# Substitutions in a minibinder against endoribonuclease YbeY

The target was endoribonuclease YbeY from Burkholderiaceae.

Target sequence: MNKLPSIELQYASAALKNKVMSIASEKEIGQWAKKCFTNFGRITVRFINKAEAHDLNLFFRGFDKPSNVLTFPYHSKDEAIDADIVLCMPIVCLEAKVQGKSVKDHLAHLLIHGCLHAQGHDHMSKTQTKKMEALEIKLLASIGIGNPY

Starting binder: MPSDDSFSLRDSVRELYRELHGVESLDAEDERRVEAAYEEAKELLRSLIRSGRRQAYEPVFELIISLARQ

Predicted starting complex, target first:
């Protein structure tokens, strides 16, 4: 069995926790994240509202809008996994509705997207974008979710 | 195109160090100083993210600048 990171889930409020648990169990969410890694370590996934997401995106990224997911990797390529991933649940829900996807499928996709960033994947070029999307499609398929692209 | 949706503190400290010291490349001592500054800033950033204390983010930038000047 490959080494896997421990996954900690955090919720900015009780309402966010209730919302997320209505979509997926903590066990399911943890397993989605673990599928992205082949090394041990620690990942914290924090579910937040738009105001917190906006402040993080503005301060750390310079964009005056909330992001759907934002990743803070702390480890180098060959170190044990260490990262924080923040997910803005109102944006996840809105995007799922607009795109005609279930919220569960979209949440899983964005979490996997954030986990790939935690490993140093990027989409700054067309080649990097296609490579990252291919990995996302493969990982989503492994949990029974169709190609989101 | 998806926007860049990650923030690497280590890369940010390294880049700020280069800018403050006016260098394009870092020798082994520079990398050691960058790593020490990064490790200190990392604990502050992790604490702020995990606590959700949104109005306290400015001190992270000030700490990064202070540590990178060493």

All structures and binding effects here are model predictions, and experiments might show otherwise.

## S6->T, D30->E, E58->Y

Binder loop residue S6 lay against target T71 and H117. D30 had no steady partner, and E58 grazed target F59. With these substitutions, the binder was predicted to bind about as well, so the starting design stayed the reference. T6 hydrogen-bonded to target H117 and Y58 leaned on target F59, without evident net benefit.

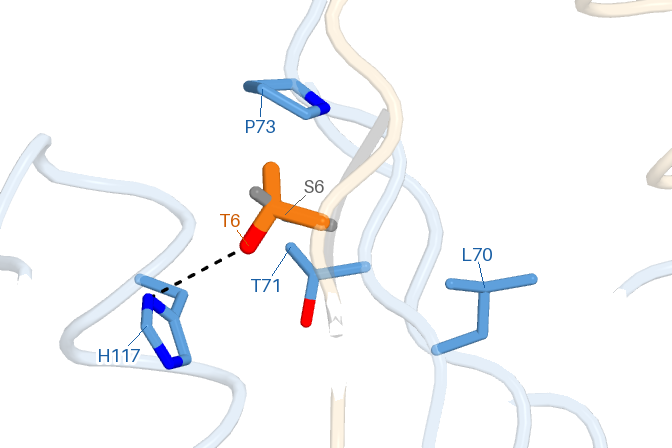
S6->T near target T71, P73 and H117, with the old side chain gray, the new one orange and target residues blue. These views use one predicted model apiece and draw its polar contacts as dashes; the text follows the consensus of the predictions, so the two can differ.

## D5->Q, I49->H, S51->Q

Binder D5 paired backbones with target T71 and hydrogen-bonded to target H113 and H117. In the binder's second helix, I49 met target F72 and D84, while S51 brushed target R46. Under these substitutions, predicted binding was worse. No reliable pose emerged, leaving the cause open.

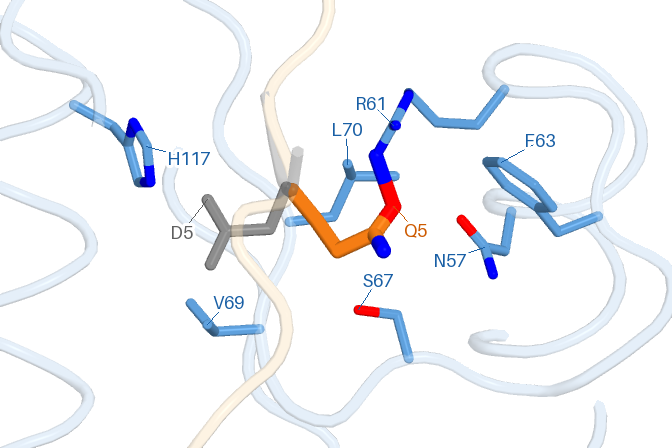
D5->Q near target R61, V69 and H117.

## D5->H, F7->D, R50->Y

Besides D5 at the target histidines, this variant changed binder F7, which nestled against target F60 and F72, and R50, which formed a salt bridge with target D84. Predicted affinity was compromised. The complex was uncertain, but a carboxylate at position 7 would plausibly suit aromatic neighbours poorly.

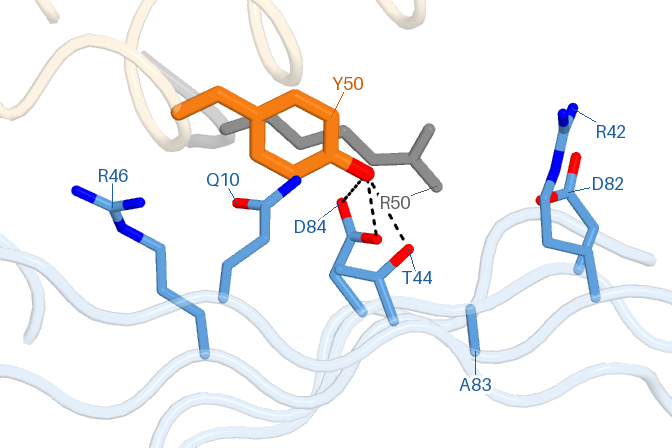
R50->Y near target R42, T44 and D84.

## L45->F, R46->E, R50->N

Binder L45 touched target F60 and Y74, while binder R46 and R50 formed salt bridges with target D82 and D84. The variant showed a large loss in predicted affinity and could not be placed reliably. Removing both positive charges and adding a negative one beside those aspartates may have contributed.

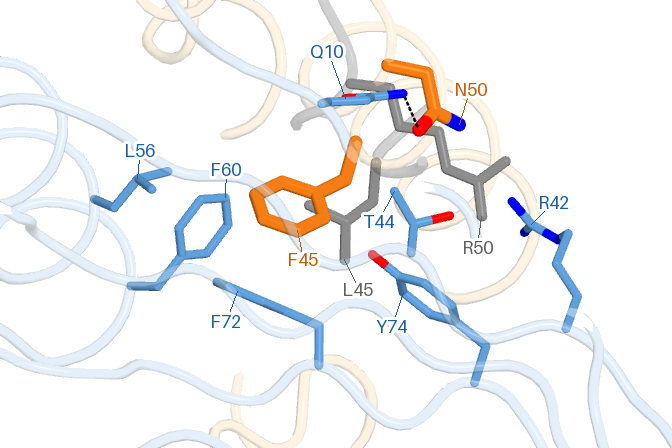
R50->N and L45->F near target T44, F60 and Y74.

## F7->I, L9->N, R10->N, R50->F

Binder F7 sat on the target's aromatic patch, and L9 skimmed target P73. R10 bonded to the target Y74 backbone and paired with target E79, while R50 paired with target D84. Making these substitutions was expected to weaken binding. Without a trustworthy pose, the lost ring and lost salt bridges were all possible causes.

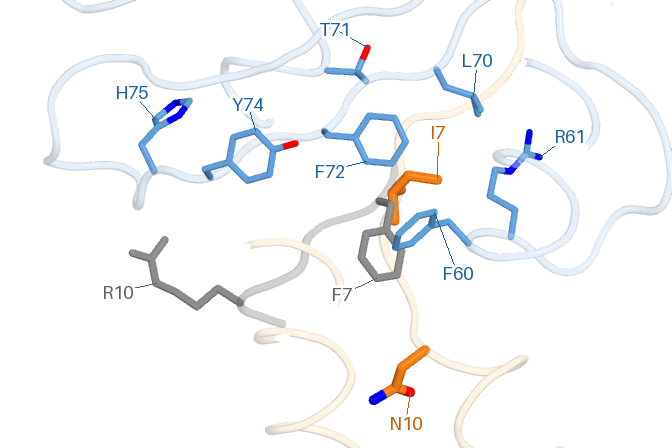
F7->I and R10->N near target F60, F72 and Y74.

## D5->A, L9->Q, R54->K

Binder D5 engaged the target histidines, L9 was peripheral, and R54 in the third helix formed a salt bridge with target D55. So altered, the binder was predicted to bind worse. The pose shifted, A5 and K54 made only glancing contacts, and binder F7 lost its backbone bond to target T71. Loosened polar anchoring was a likely explanation.

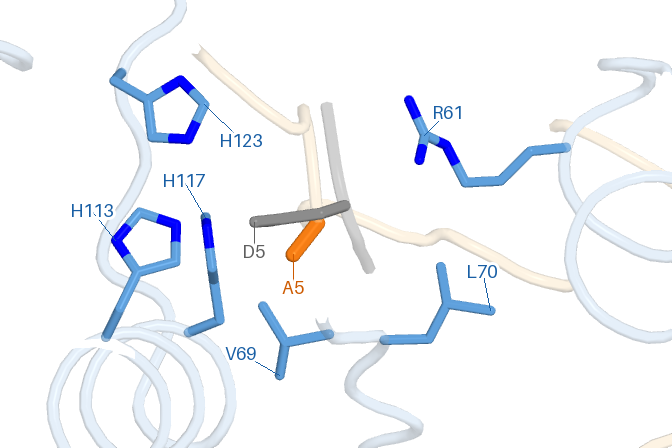
D5->A near target V69, H113 and H117.

## D5->S, R10->Y, R46->F

Binder D5 bonded to the target histidines, and binder R10 and R46 paired with target E79 and D82. Under this set, modelled binding was far worse. No dependable complex was found, though neither aromatic replacement could have preserved a salt bridge.

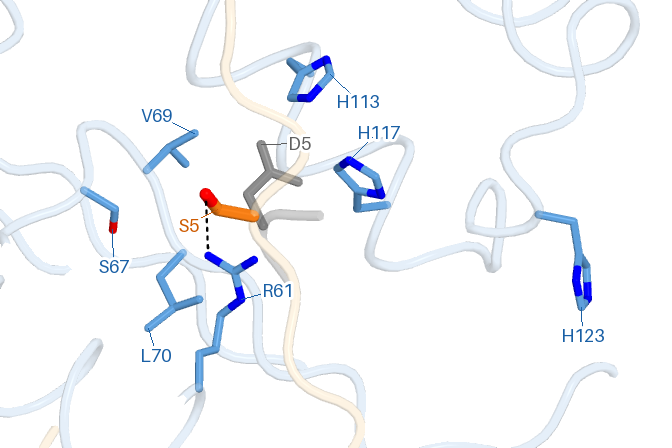
D5->S near target H113, H117 and H123.

## D5->V, L45->M, I49->Y

Binder D5 held the loop against target T71, while L45 and I49 covered target F60, F72 and Y74. Predicted affinity was severely compromised. The placement was too uncertain to show whether the loop or the helix was responsible.

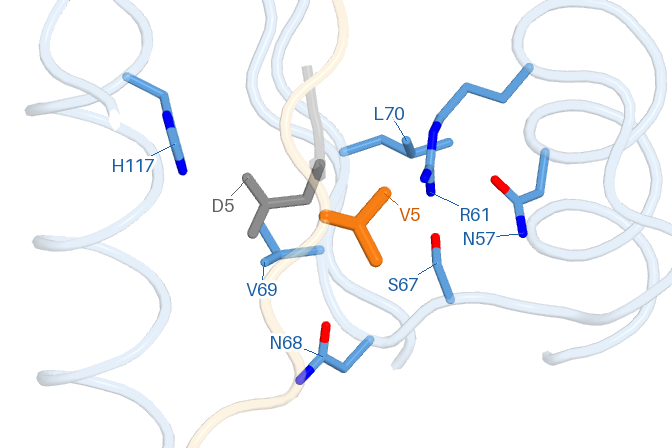
D5->V near target N68, V69 and H117.

## S6->V, Y38->F, Y57->F

Binder S6 rested on target T71 and H117. Y38 touched target Y74 and bonded to its backbone, and Y57 lay across target D55, L56, F59 and F60. The variant showed a predicted gain in affinity and became the reference.

V6 added contact with target P73 and a backbone bond to target R61. Both phenylalanines kept their nonpolar contacts, although the bond to target Y74 disappeared. Each substitution removed a hydroxyl, perhaps making these surfaces cheaper to bury, but none was tested alone.

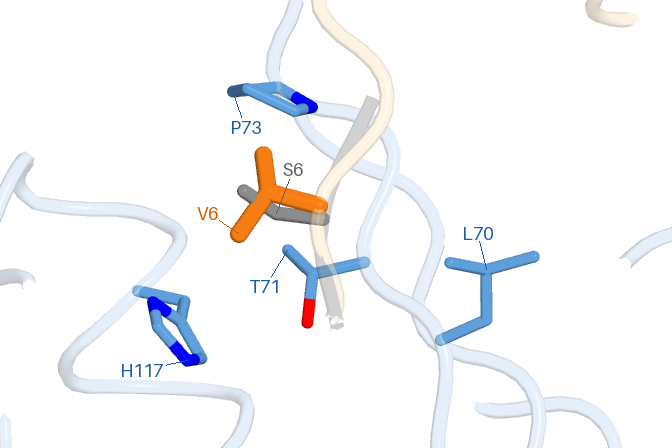
S6->V near target T71, P73 and H117.

## F7->W, F38->L, F57->A, F61->Y

Binder F7 met target F60 and F72, F38 met target Y74, and F57 and F61 shared target F59 and F60. Introducing these substitutions was expected to make binding much weaker. No credible pose remained, possibly because so much aromatic packing was disturbed at once.

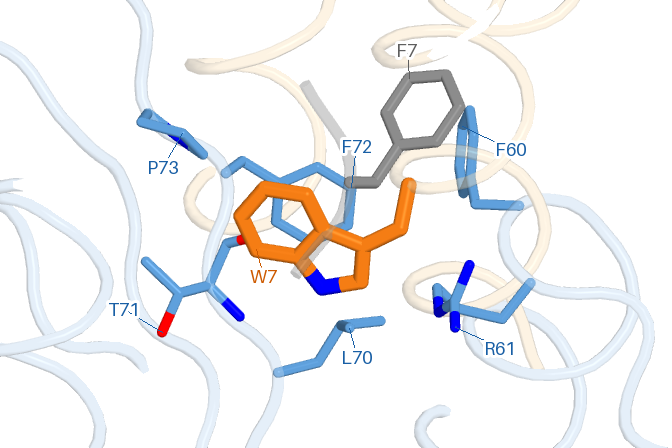
F7->W laid onto the reference pose, near target F60, T71 and F72.

## R10->A, R46->K, R54->Y, F61->D

Binder R10, R46 and R54 paired with target E79, D82 and D55 respectively, and F61 touched target F59 and F60. With these changes, the binder was predicted to bind worse.

K46 kept its salt bridge, and Y54 lay against target D55, L56 and F59. However, A10 and D61 had no stable partners, and binder F57 lost target L56 and F60. The new contacts apparently did not repay the lost charge pairs and packing.

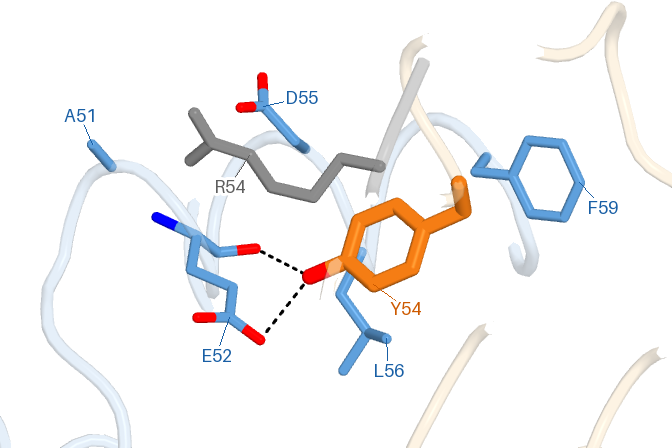
R54->Y near target D55, L56 and F59.

## E43->V, R50->Q, E58->Y

Binder E43 had no steady partner, R50 bonded to target T44 and D84, and E58 just reached target F59. Under these substitutions, computed binding was far worse. The pose was unreliable, and the old contacts did not explain so large a drop.

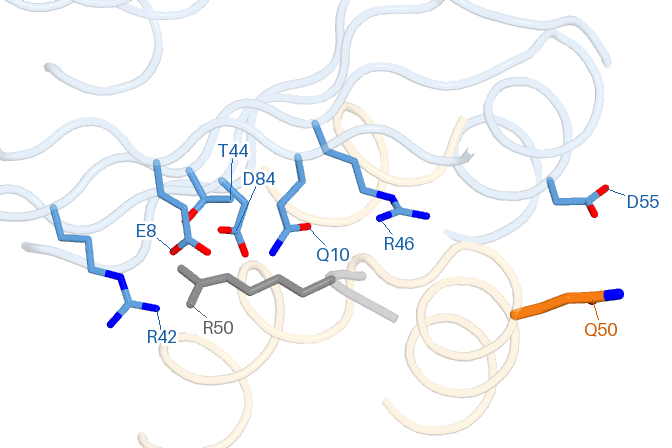
R50->Q laid onto the reference pose, near target Q10, T44 and D84.

## D5->Y, R46->E, I49->N

Binder D5 bonded to target T71 and H113, R46 paired with target D82, and I49 rested on target F72. Predicted affinity was heavily compromised, with no convincing pose. As before, glutamate at position 46 might have been repelled by target D82.

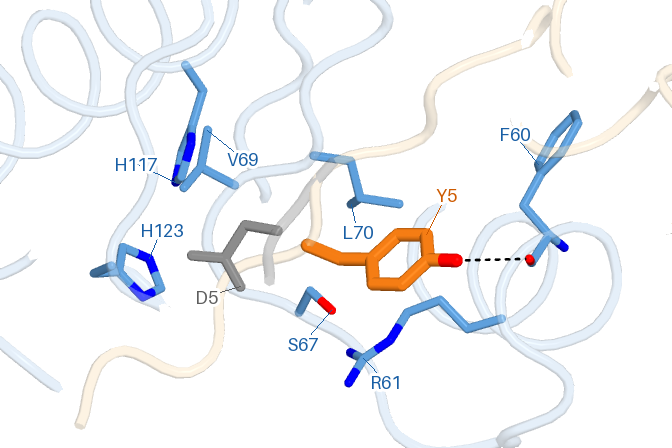
D5->Y near target V69, H117 and H123.

## V6->P, I49->Y, R50->G

Binder V6 touched target T71, P73 and H117, I49 touched target F72, and R50 paired with target D84. The variant showed essentially no change in predicted affinity, and the reference stood.

In a shifted pose, P6 kept that packing, Y49 hydrogen-bonded to target D84, and binder D4 took over target H113 from D5. These replacements may have offset the lost salt bridge.

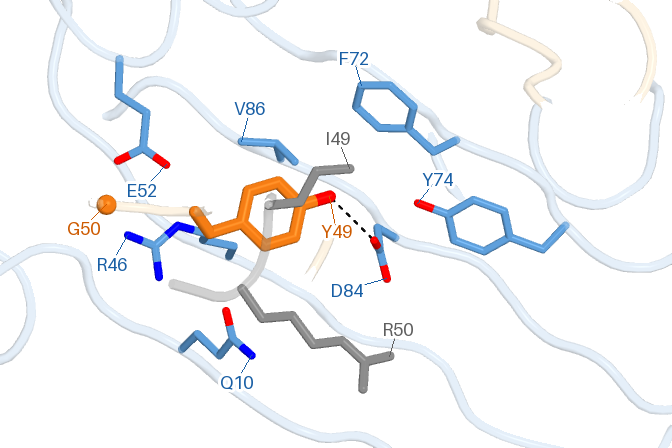
I49->Y and R50->G near target R46, F72 and D84.

## D5->G, R50->Q, F61->M

Binder D5 bonded to target T71 and H113. R50 paired with target D84 but also sat near the like-charged target R42, and F61 touched target F59 and F60. Adding these substitutions was expected to tighten binding, and all were carried into the new reference.

G5 paired backbones with both target V69 and T71, and binder M1 settled against target H109, L110 and H113. Glycine probably let the loop lie closer. Q50 hydrogen-bonded to target Q10, T44 and D84 without charge repulsion, while M61 retained target F59. Since R50->Q had also appeared in a much poorer variant, the accompanying substitutions evidently mattered.

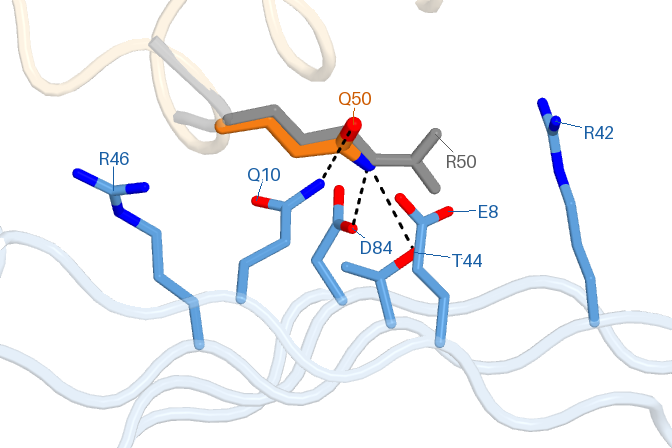
R50->Q near target Q10, R42, T44 and D84.

## S3->T, G5->L, E58->D

Binder S3 bonded to target N68 and E95, G5 paired with target V69 and T71, and E58 grazed target F59. Given these substitutions, the binder was predicted to bind far worse.

L5 reached target F63 but lost the bond to target V69, and binder T3 and D4 no longer bonded to target N68. D58 remained marginal. The bulkier loop residues seemed to disrupt backbone pairing.

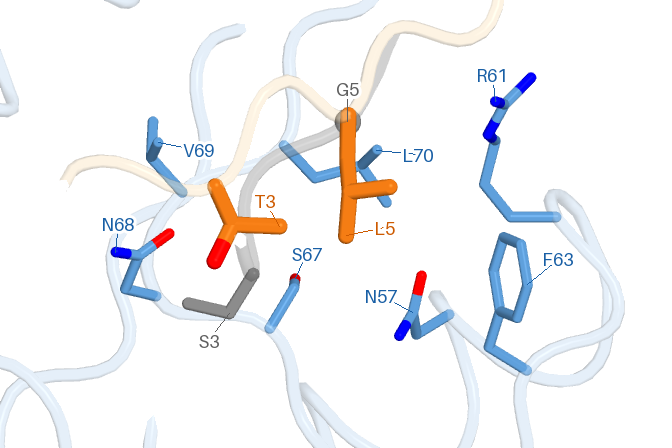
G5->L and S3->T near target F63, N68 and V69.

## S3->G, D4->T, K42->L, E58->P

Binder S3 bonded to target N68 and E95, and D4 to target N68, H113, H117 and H123. K42 lay on target Y74 and paired with target D82, while E58 remained marginal. Under this combination, predicted binding was far better, and the variant became the reference.

Binder P2, G3 and T4 all formed backbone bonds with target N68. T4 also met target V69 and kept a bond to target H113. L42 covered target Y74, and P58 sat against target F59. A closer fit may have outweighed the lost polar bonds, though no substitution was isolated.

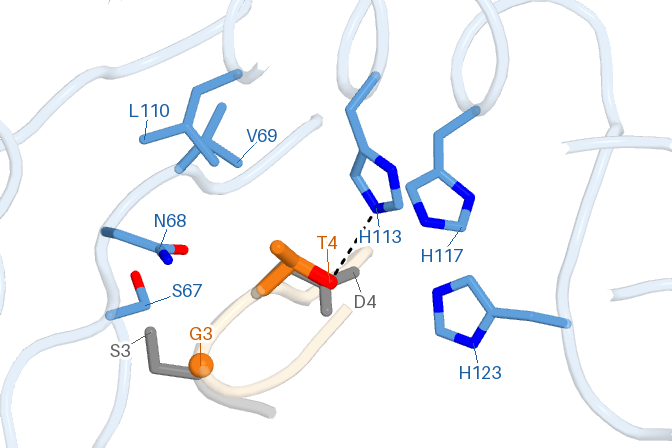
D4->T and S3->G near target N68, V69 and H113.

## R46->Y, Q50->T, R54->K

Binder R46 and R54 paired with target D82 and D55, and Q50 bonded to target T44 and D84. Predicted affinity was sharply compromised. Y46 touched only target Y74, T50 only target Q10, and K54 only target E52. Losing both salt bridges and the glutamine's hydrogen bonds probably accounted for the drop.

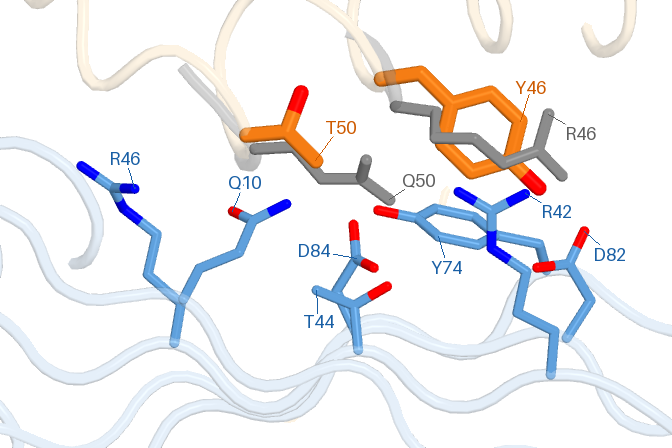
Q50->T and R46->Y near target T44, Y74, D82 and D84.

## G5->L, L42->V, R46->I, F57->L

Binder G5 paired with target V69 and T71, L42 touched target Y74, R46 paired with target D82, and F57 spanned target L56, F59 and F60. The variant showed a large predicted loss in affinity and no reliable pose. Crowding in the loop, reduced packing and the missing charge could each have contributed.

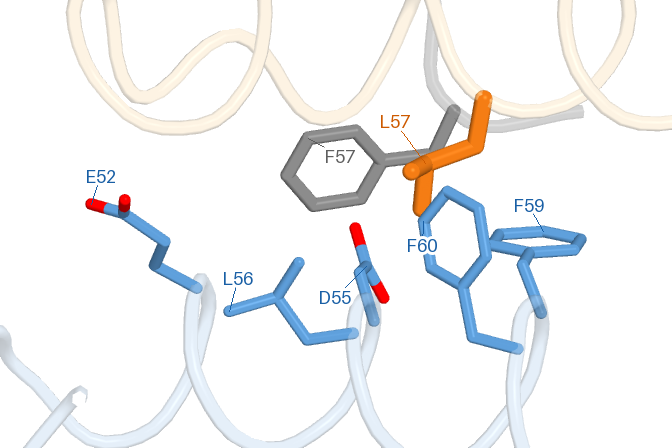
F57->L laid onto the reference pose, near target L56, F59 and F60.

## The final design and what the target favors

The best design carried S3->G, D4->T, D5->G, S6->V, Y38->F, K42->L, R50->Q, Y57->F, E58->P and F61->M. Its interface was confidently modelled, and its predicted binding was far better than at the start.

Final binder: MPGTGVFSLRDSVRELYRELHGVESLDAEDERRVEAAFEEALELLRSLIQSGRRQAFPPVMELIISLARQ

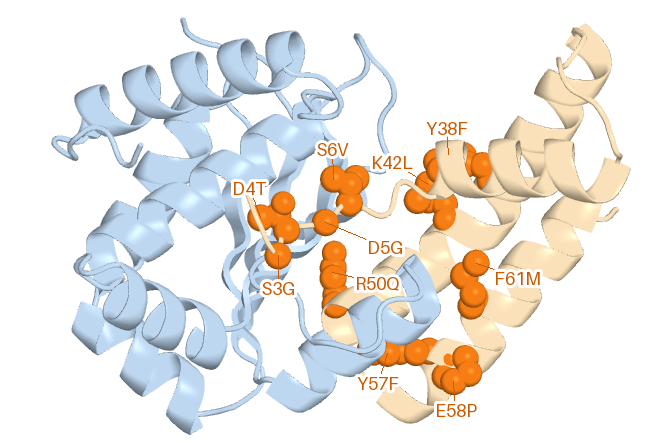
The final complex, with the target pale blue, the binder pale orange and side chains that differ from the start as orange spheres.

The predictions favored an N-terminal binder loop whose backbone paired with target N68, V69 and T71, with glycine at positions 3 and 5, threonine at 4 and valine at 6. They also favored nonpolar cover of the target's aromatic residues: binder F7 on target F60 and F72, L42 and L45 on target Y74, I49 on target F72, and F57, P58 and M61 around target F59 and F60.

Among polar contacts, they favored binder R46 at target D82, R54 at target D55, R10 at the target Y74 backbone, and Q50 bonding to target T44 and D84. They argued against bulk at binder position 5, replacing F7, shrinking F57 and, most consistently, removing the positive charge at 46. Because every variant combined substitutions, these preferences remained inferences.